Student: The target is bis(5'-nucleosyl)-tetraphosphatase [asymmetrical]: MALRACGLIIFRRRLIPKVDNTAIEFLLLQASNGIHHWTPPKGHVEPGESDLQTALRETQEEAGIDAGQLTIIEGFRKELNYVAWEKPKTVIYWLAEVKDYDVEVRLSREHQAYRWLGLDEACQLAQFKDMKAVLQEGHQFLCSMAA

The starting design is a 94-residue minibinder: PSESSEEEYFRQLEQAMREFKEIYDEAMRGGDKEKLKRKLRKLLKKFGFDDRDSLDDFLHNMRQQWNIPEEDFQKFKKIVMKVFDEIMEEKKKR

In silico complex, binder last:
């Protein structure tokens, strides 16, 4: 049976006063275990959940951000597929904008830190090729919308 | 002078990838299975892997970093996950 995890690439827009423009910042969480790598919130689908319900639940559990505090960006859905310990694994990401720039992030025990990061720093901390590609594609999608 | 937390994070990540790669190479050369499992046990404990998703993400990244064919890597993953499960079972008995 395939493993299925769903998450949100959560972002906010910071105003750049001198240029009268915005900068996109992504939320990454640092794992409390292992090599402490940085990822968006995500988790496994539970019985009876849709993929999006999973992503929203895991975001609330891991970052303390409720669905009502987010706007899901239509038109962006990225699927990663690979083999995880003898089984196919699928990870699905959507983009979600926080409604309030100053949203409070409350971590669970699974994560020890969080940061709001521009694309370049987010990719540096994420490190993994697939995650970097997802962040880059999400950023490009958001930039194409702002026109 | 102090190292930035980013530099320490990147150094730890690189070290973990290199140490796992060395065990992978030994495994592909037909190394002693019990010796490989002892090395993996030490490594998994050294880097504090206690969550399947985190270990899985790390192994996936390692494979991509070193361009290891998926088929060859699956044999290595079986050994790693068996050792991981044994460690987790030991923790449950405490």

Where do they meet?

Tutor: Binder helix 1 lies against the target's I35 to W38 and Q124 to Q127. Helix 3 faces target K42, H44, Y82 and F128, and helix 4 meets V83 and W85. All structures and binding effects here are computed, not measured.

Student: Take F10D/F49A/D50E. Binder F10 rests on target Q124, L125 and Q127, while loop residues F49 and D50 touch target G34/I35 and N33, respectively. Does this make a better predicted binder?

Tutor: No, a worse one, with no reliable docking. Losing two aromatic rings may cost packing, but the replacements cannot be separated.

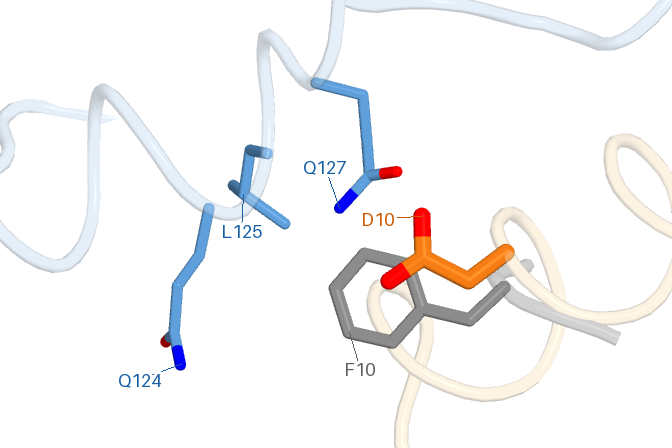
F10D near target Q124, L125 and Q127, with the old side chain gray, the new orange and the target blue. Here and below, any dashes link polar atoms that lie close in one sampled model; a bond that most other predictions lack is treated as absent in the text.

Student: D57 in helix 3 pairs with target K42 and K89 and hydrogen-bonds to Y82; M81 in helix 4 touches target W85. Is D57E/M81I predicted to benefit engagement?

Tutor: Yes, and this mutant becomes the incumbent, our best so far. E57 keeps the K42 salt bridge and I81 stays on target W85, which gains binder L59 and K77 but loses R52. Snugger packing there may help.

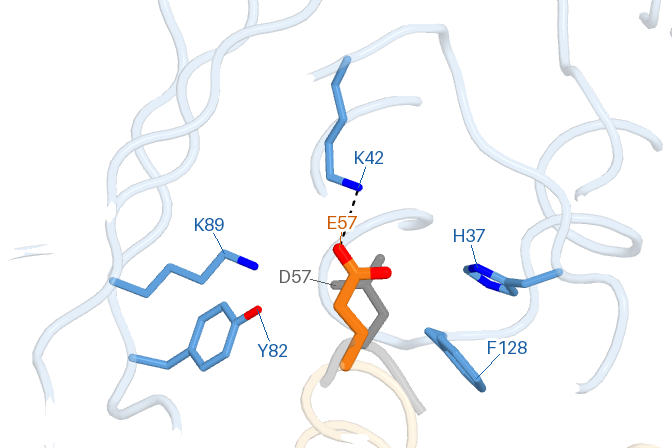
D57E with target K42, Y82 and K89.

Student: Binder L13 touches target Q127, and N61 touches target F128. Is L13W/N61F tolerated without losing predicted affinity?

Tutor: No, it fares worse and finds no convincing placement. Either larger ring could crowd this patch.

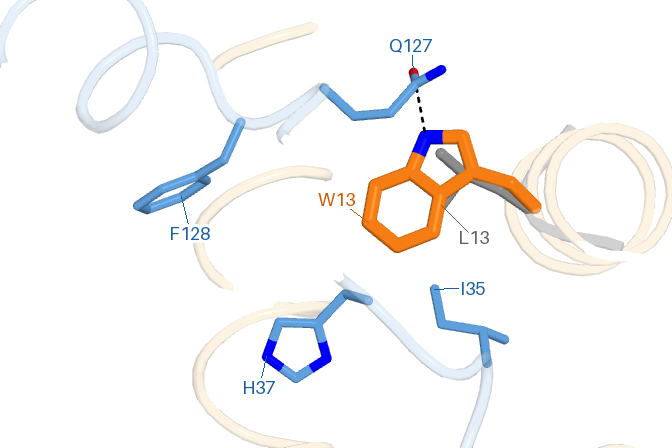
L13W with target I35, Q127 and F128.

Student: F58 lies on target I35; K77 contacts target W85 and bonds to V83's backbone. Does F58E/K77E improve predicted binding?

Tutor: No, it's about the same, so the incumbent stays. E58 adds a hydrogen bond to target H37 and E77 bonds to W85's backbone, while packing around W85 reshuffles. Gains and losses may cancel.

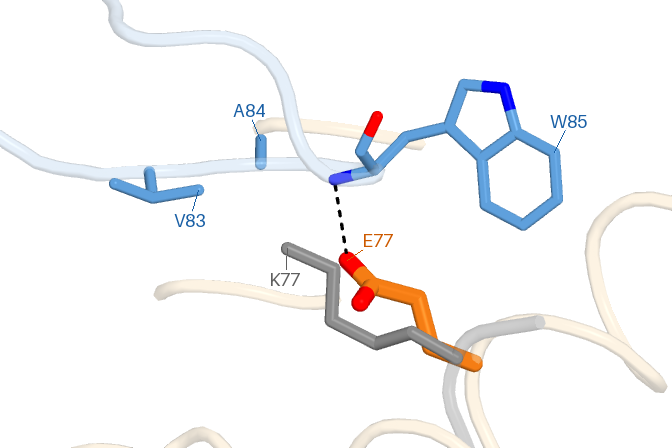
K77E with target V83, A84 and W85.

Student: Y9 nestles against target H36, H37, W38 and L125, bonding to L125's backbone. D56 touches target A84 and W85. Can Y9H/D56I be expected to help?

Tutor: No, it is strongly detrimental, leaving no trustworthy pose. Histidine may lack tyrosine's reach, though isoleucine could also be responsible.

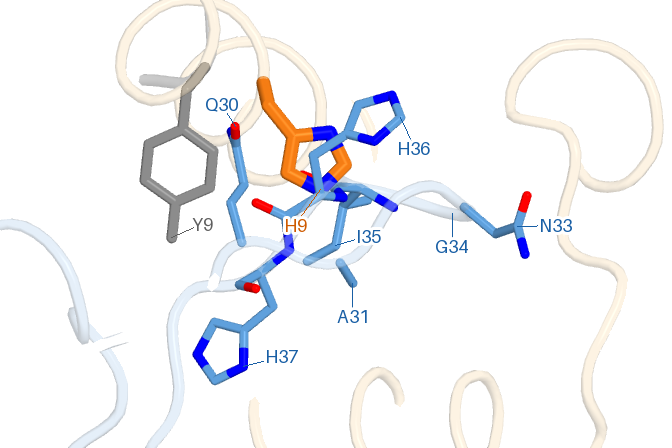
Y9H near target I35, H36 and H37.

Student: Y9L/D50N replaces that same tyrosine and an aspartate now just grazing target N33. Is predicted affinity preserved?

Tutor: No, much is lost, and the docking is again uncertain. Both mutants lacking Y9 suffer badly, suggesting its ring and hydroxyl matter, though neither isolates it.

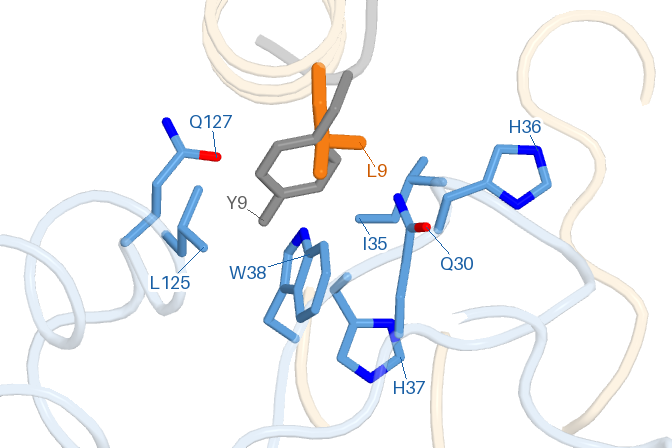
Y9L with target H36, H37, W38 and L125.

Student: Does D56A alone, beside target A84 and W85, make a better predicted binder?

Tutor: Yes, a far better one, and the new incumbent. Alanine keeps both contacts, binder R52 regains target W85, K77 bonds to W85's backbone, and F58 reaches target F128. Removing a carboxylate from a largely nonpolar spot probably lets the helix settle.

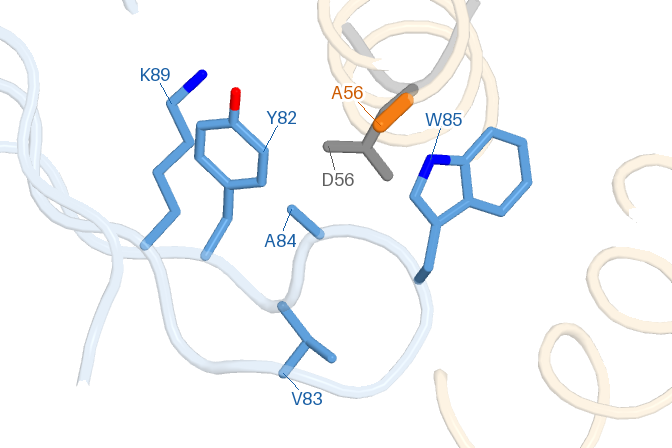
D56A with target Y82, A84 and W85.

Student: F10 still covers target Q124, L125 and Q127. Is F10L beneficial in the predictions?

Tutor: No, it is inconsequential and isn't kept. Leucine touches only Q127, so the ring's wider coverage seems dispensable.

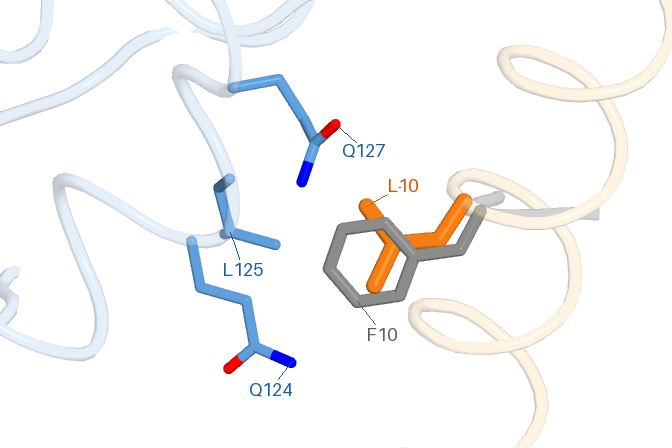
F10L with target Q124, L125 and Q127.

Student: L13 now meets target Q127 and F128, and K77 bonds to the target backbone at V83 and W85. Is L13F/K77E predicted to be tolerated?

Tutor: Yes, with affinity about unchanged; the incumbent stands. F13 adds target I35, but binder M17 loses target F128. E77 retains the W85 bond, and with K77E in two neutral mutants, a positive charge there looks optional.

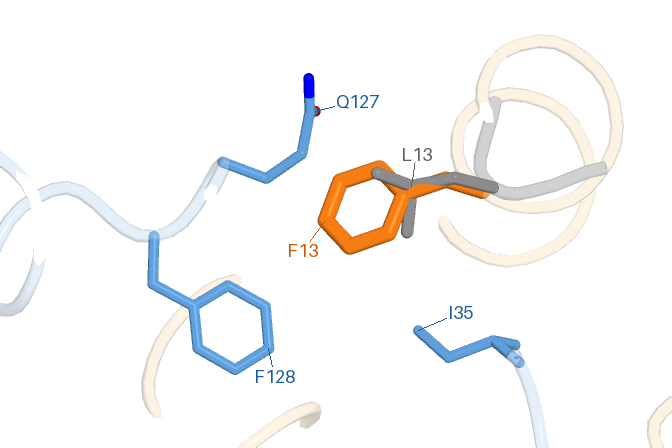
L13F with target I35, Q127 and F128.

Student: The binder's terminal P1 touches target R115. Does P1N strengthen predicted binding?

Tutor: No, it's no different and is dropped. Asparagine makes no lasting contact, so the proline's probably contributes little.

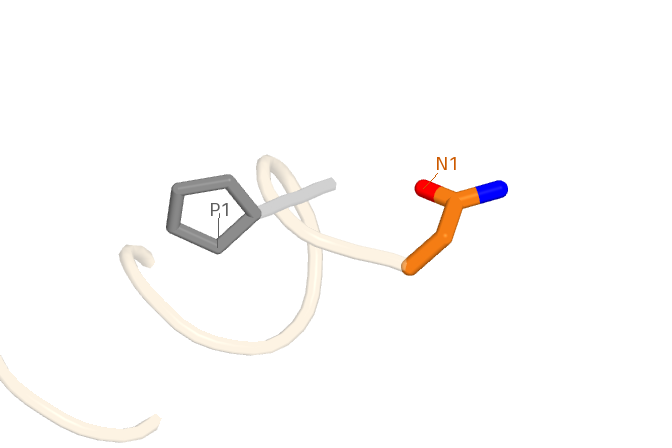
P1N, with no target residue near enough to draw.

Student: Q12 brushes target H36, L13 sits on target Q127 and F128, and Q74 has no stable partner. Should Q12R/L13Y/Q74L benefit modelled engagement?

Tutor: No, it is detrimental. R12 bonds to target G34's backbone and lies along I35 and H36, Y13 adds I35, and L74 stays unengaged. Binder M17 and R52 lose contacts, but no clear cause emerges.

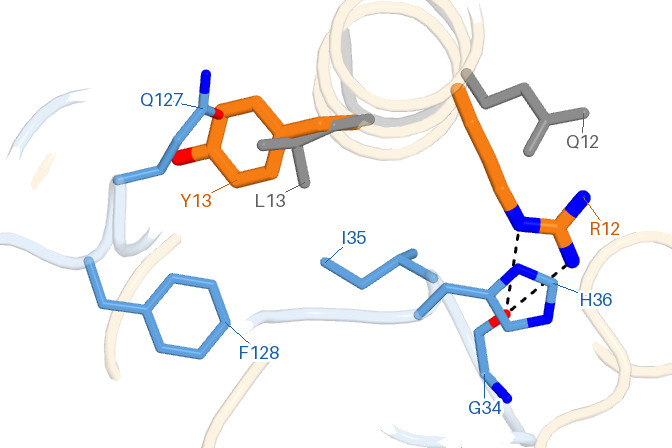
L13Y and Q12R with target G34, I35, H36, Q127 and F128.

Student: E70 in helix 4 leans on target V83. Is E70G tolerated without loss of predicted affinity?

Tutor: No, the loss is large. The V83 contact disappears, and flexible glycine may also destabilize the helix.

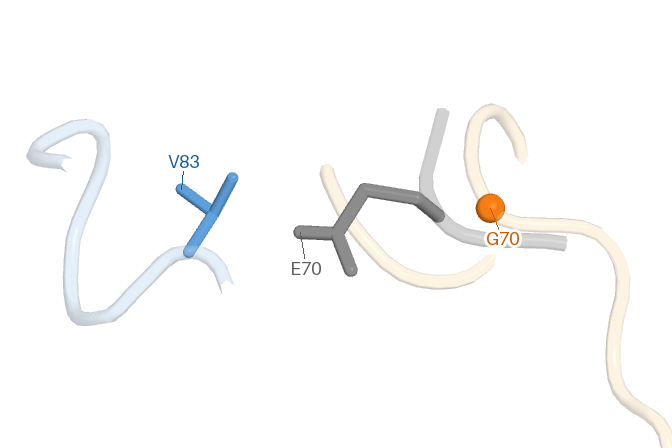
E70G with target V83.

Student: F10A/D53N/E57M changes the ring on target Q124, L125 and Q127, the hydrogen-bond partner of H44, and the salt-bridge partner of K42. Is this a better predicted binder?

Tutor: No, a far worse one, without a dependable pose. Neutralizing two acids facing a basic patch is a plausible cause, though alanine's lost bulk may contribute.

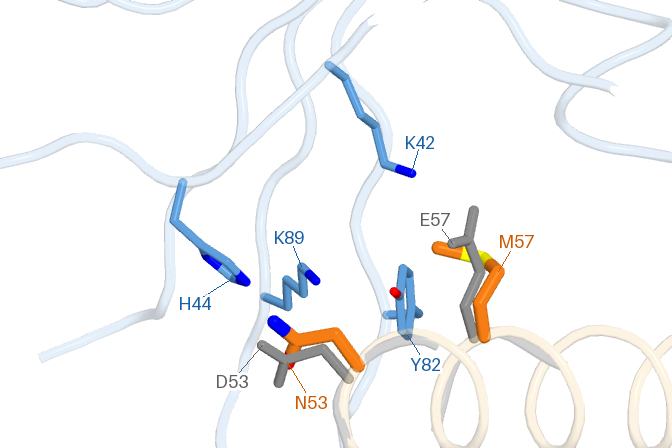
E57M and D53N near target K42, H44, Y82 and K89.

Student: E6 pairs with target R115 and touches L125, Q12 skims target H36, and G48 bonds backbone to backbone with target G34. Is E6D/Q12R/G48N predicted to be beneficial?

Tutor: Yes, and it becomes the incumbent. D6 keeps the salt bridge and N48 the backbone bond. R12 again engages target G34, I35 and H36, and binder F47 also bonds to G34. A firmer grip on that loop may help, but Q12R also appears in a worse mutant, so credit stays shared.

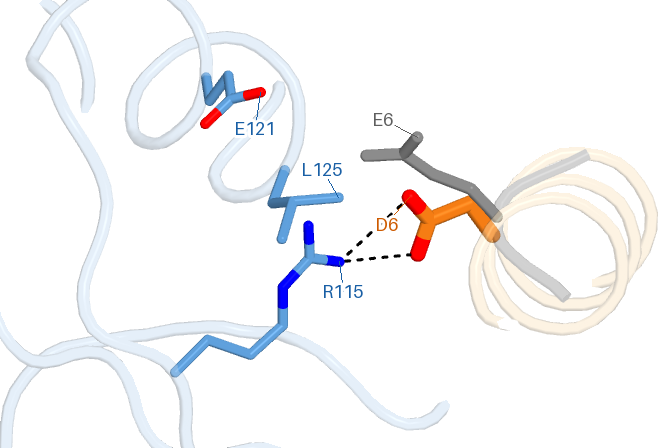
E6D with target R115, E121 and L125.

Student: R12 holds that loop, and Q74 now bonds to target W85's backbone. Does predicted affinity survive R12G/Q74M?

Tutor: No, it falls. G12 loses the loop, M74 hardly reaches W85, and binder Y9 slips off target H36 and H37. Either lost hydrogen bond, or glycine loosening helix 1, could explain it.

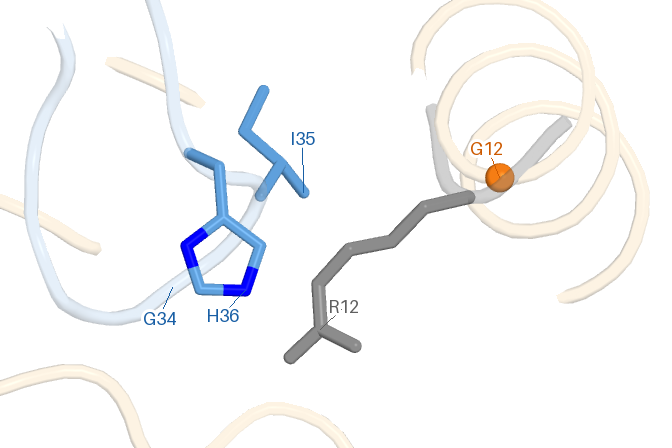
R12G with target G34, I35 and H36.

Student: F58 spans target I35 and F128, and V80 touches target W85. Does F58Y/V80F make a better predicted binder?

Tutor: No, a worse one. Both keep their partners, so the contacts don't explain the decline.

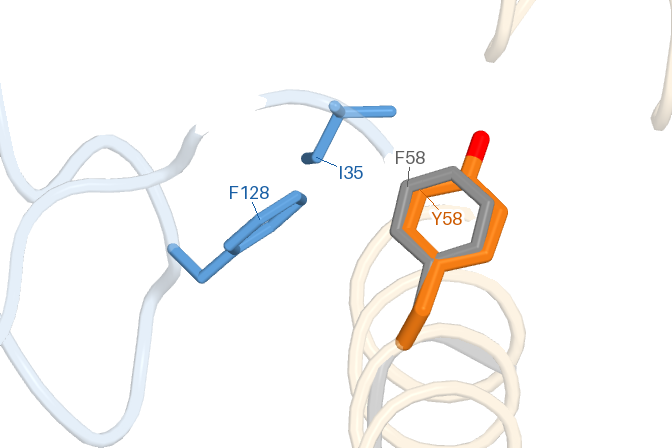
F58Y with target I35 and F128.

Student: A56 sits against target A84 and W85. Can A56W be regarded as beneficial for predicted engagement?

Tutor: No, it is strongly detrimental. Tryptophan adds target Y82 and V83, but binder D53, E57 and F58 lose packing on target H44, Y82 and F128, respectively. Its bulk probably props helix 3 away.

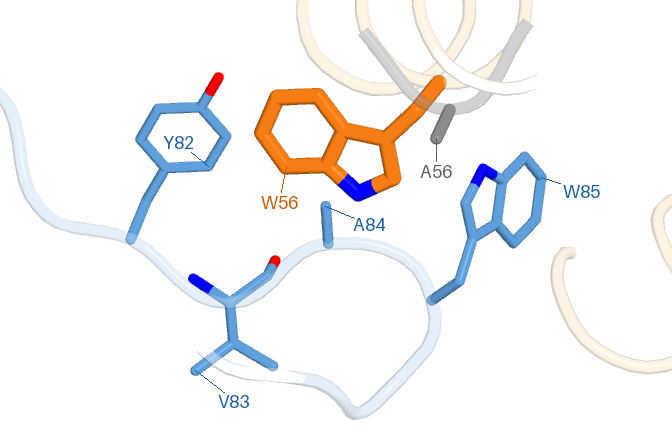
A56W with target Y82, V83, A84 and W85.

Student: Which design comes out best?

Tutor: The one carrying E6D/Q12R/G48N/D56A/D57E/M81I, predicted to bind far better than the start, with a confidently modelled interface: PSESSDEEYFRRLEQAMREFKEIYDEAMRGGDKEKLKRKLRKLLKKFNFDDRDSLAEFLHNMRQQWNIPEEDFQKFKKIVIKVFDEIMEEKKKR

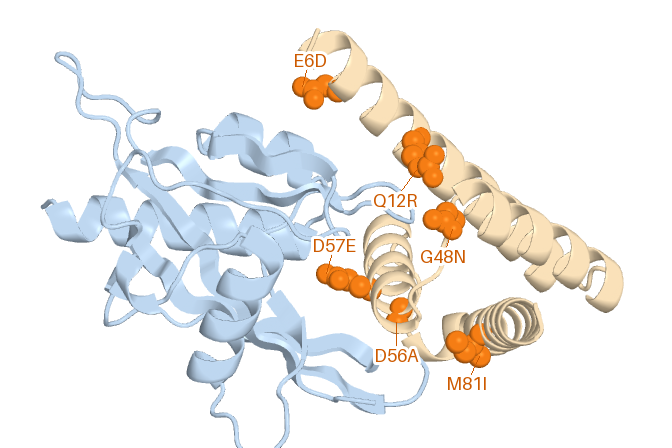
The final complex, target pale blue and binder pale orange, with changed side chains as orange spheres.

Student: What does this target want from a binder?

Tutor: The predictions most clearly favor a small, uncharged residue at binder position 56, against target A84 and W85: alanine far outdoes aspartate and tryptophan. They also favor keeping E70 on target V83 and avoiding glycine there.

Less certainly, because the replacements come in groups, they favor tyrosine at 9 against target H36 to W38 and L125, acids at 53 and 57 facing H44 and K42, and arginine at 12 along G34 to H36. In the best design, binder L55, L59, V80 and I81 surround target W85 with aliphatic side chains, while Q74 bonds to its backbone.

Binder positions 1 and 77 look forgiving, and 10 and 13 appear to accept leucine or phenylalanine. Be wary of larger rings at 13, and of added bulk that gains contacts locally while costing the neighbors theirs.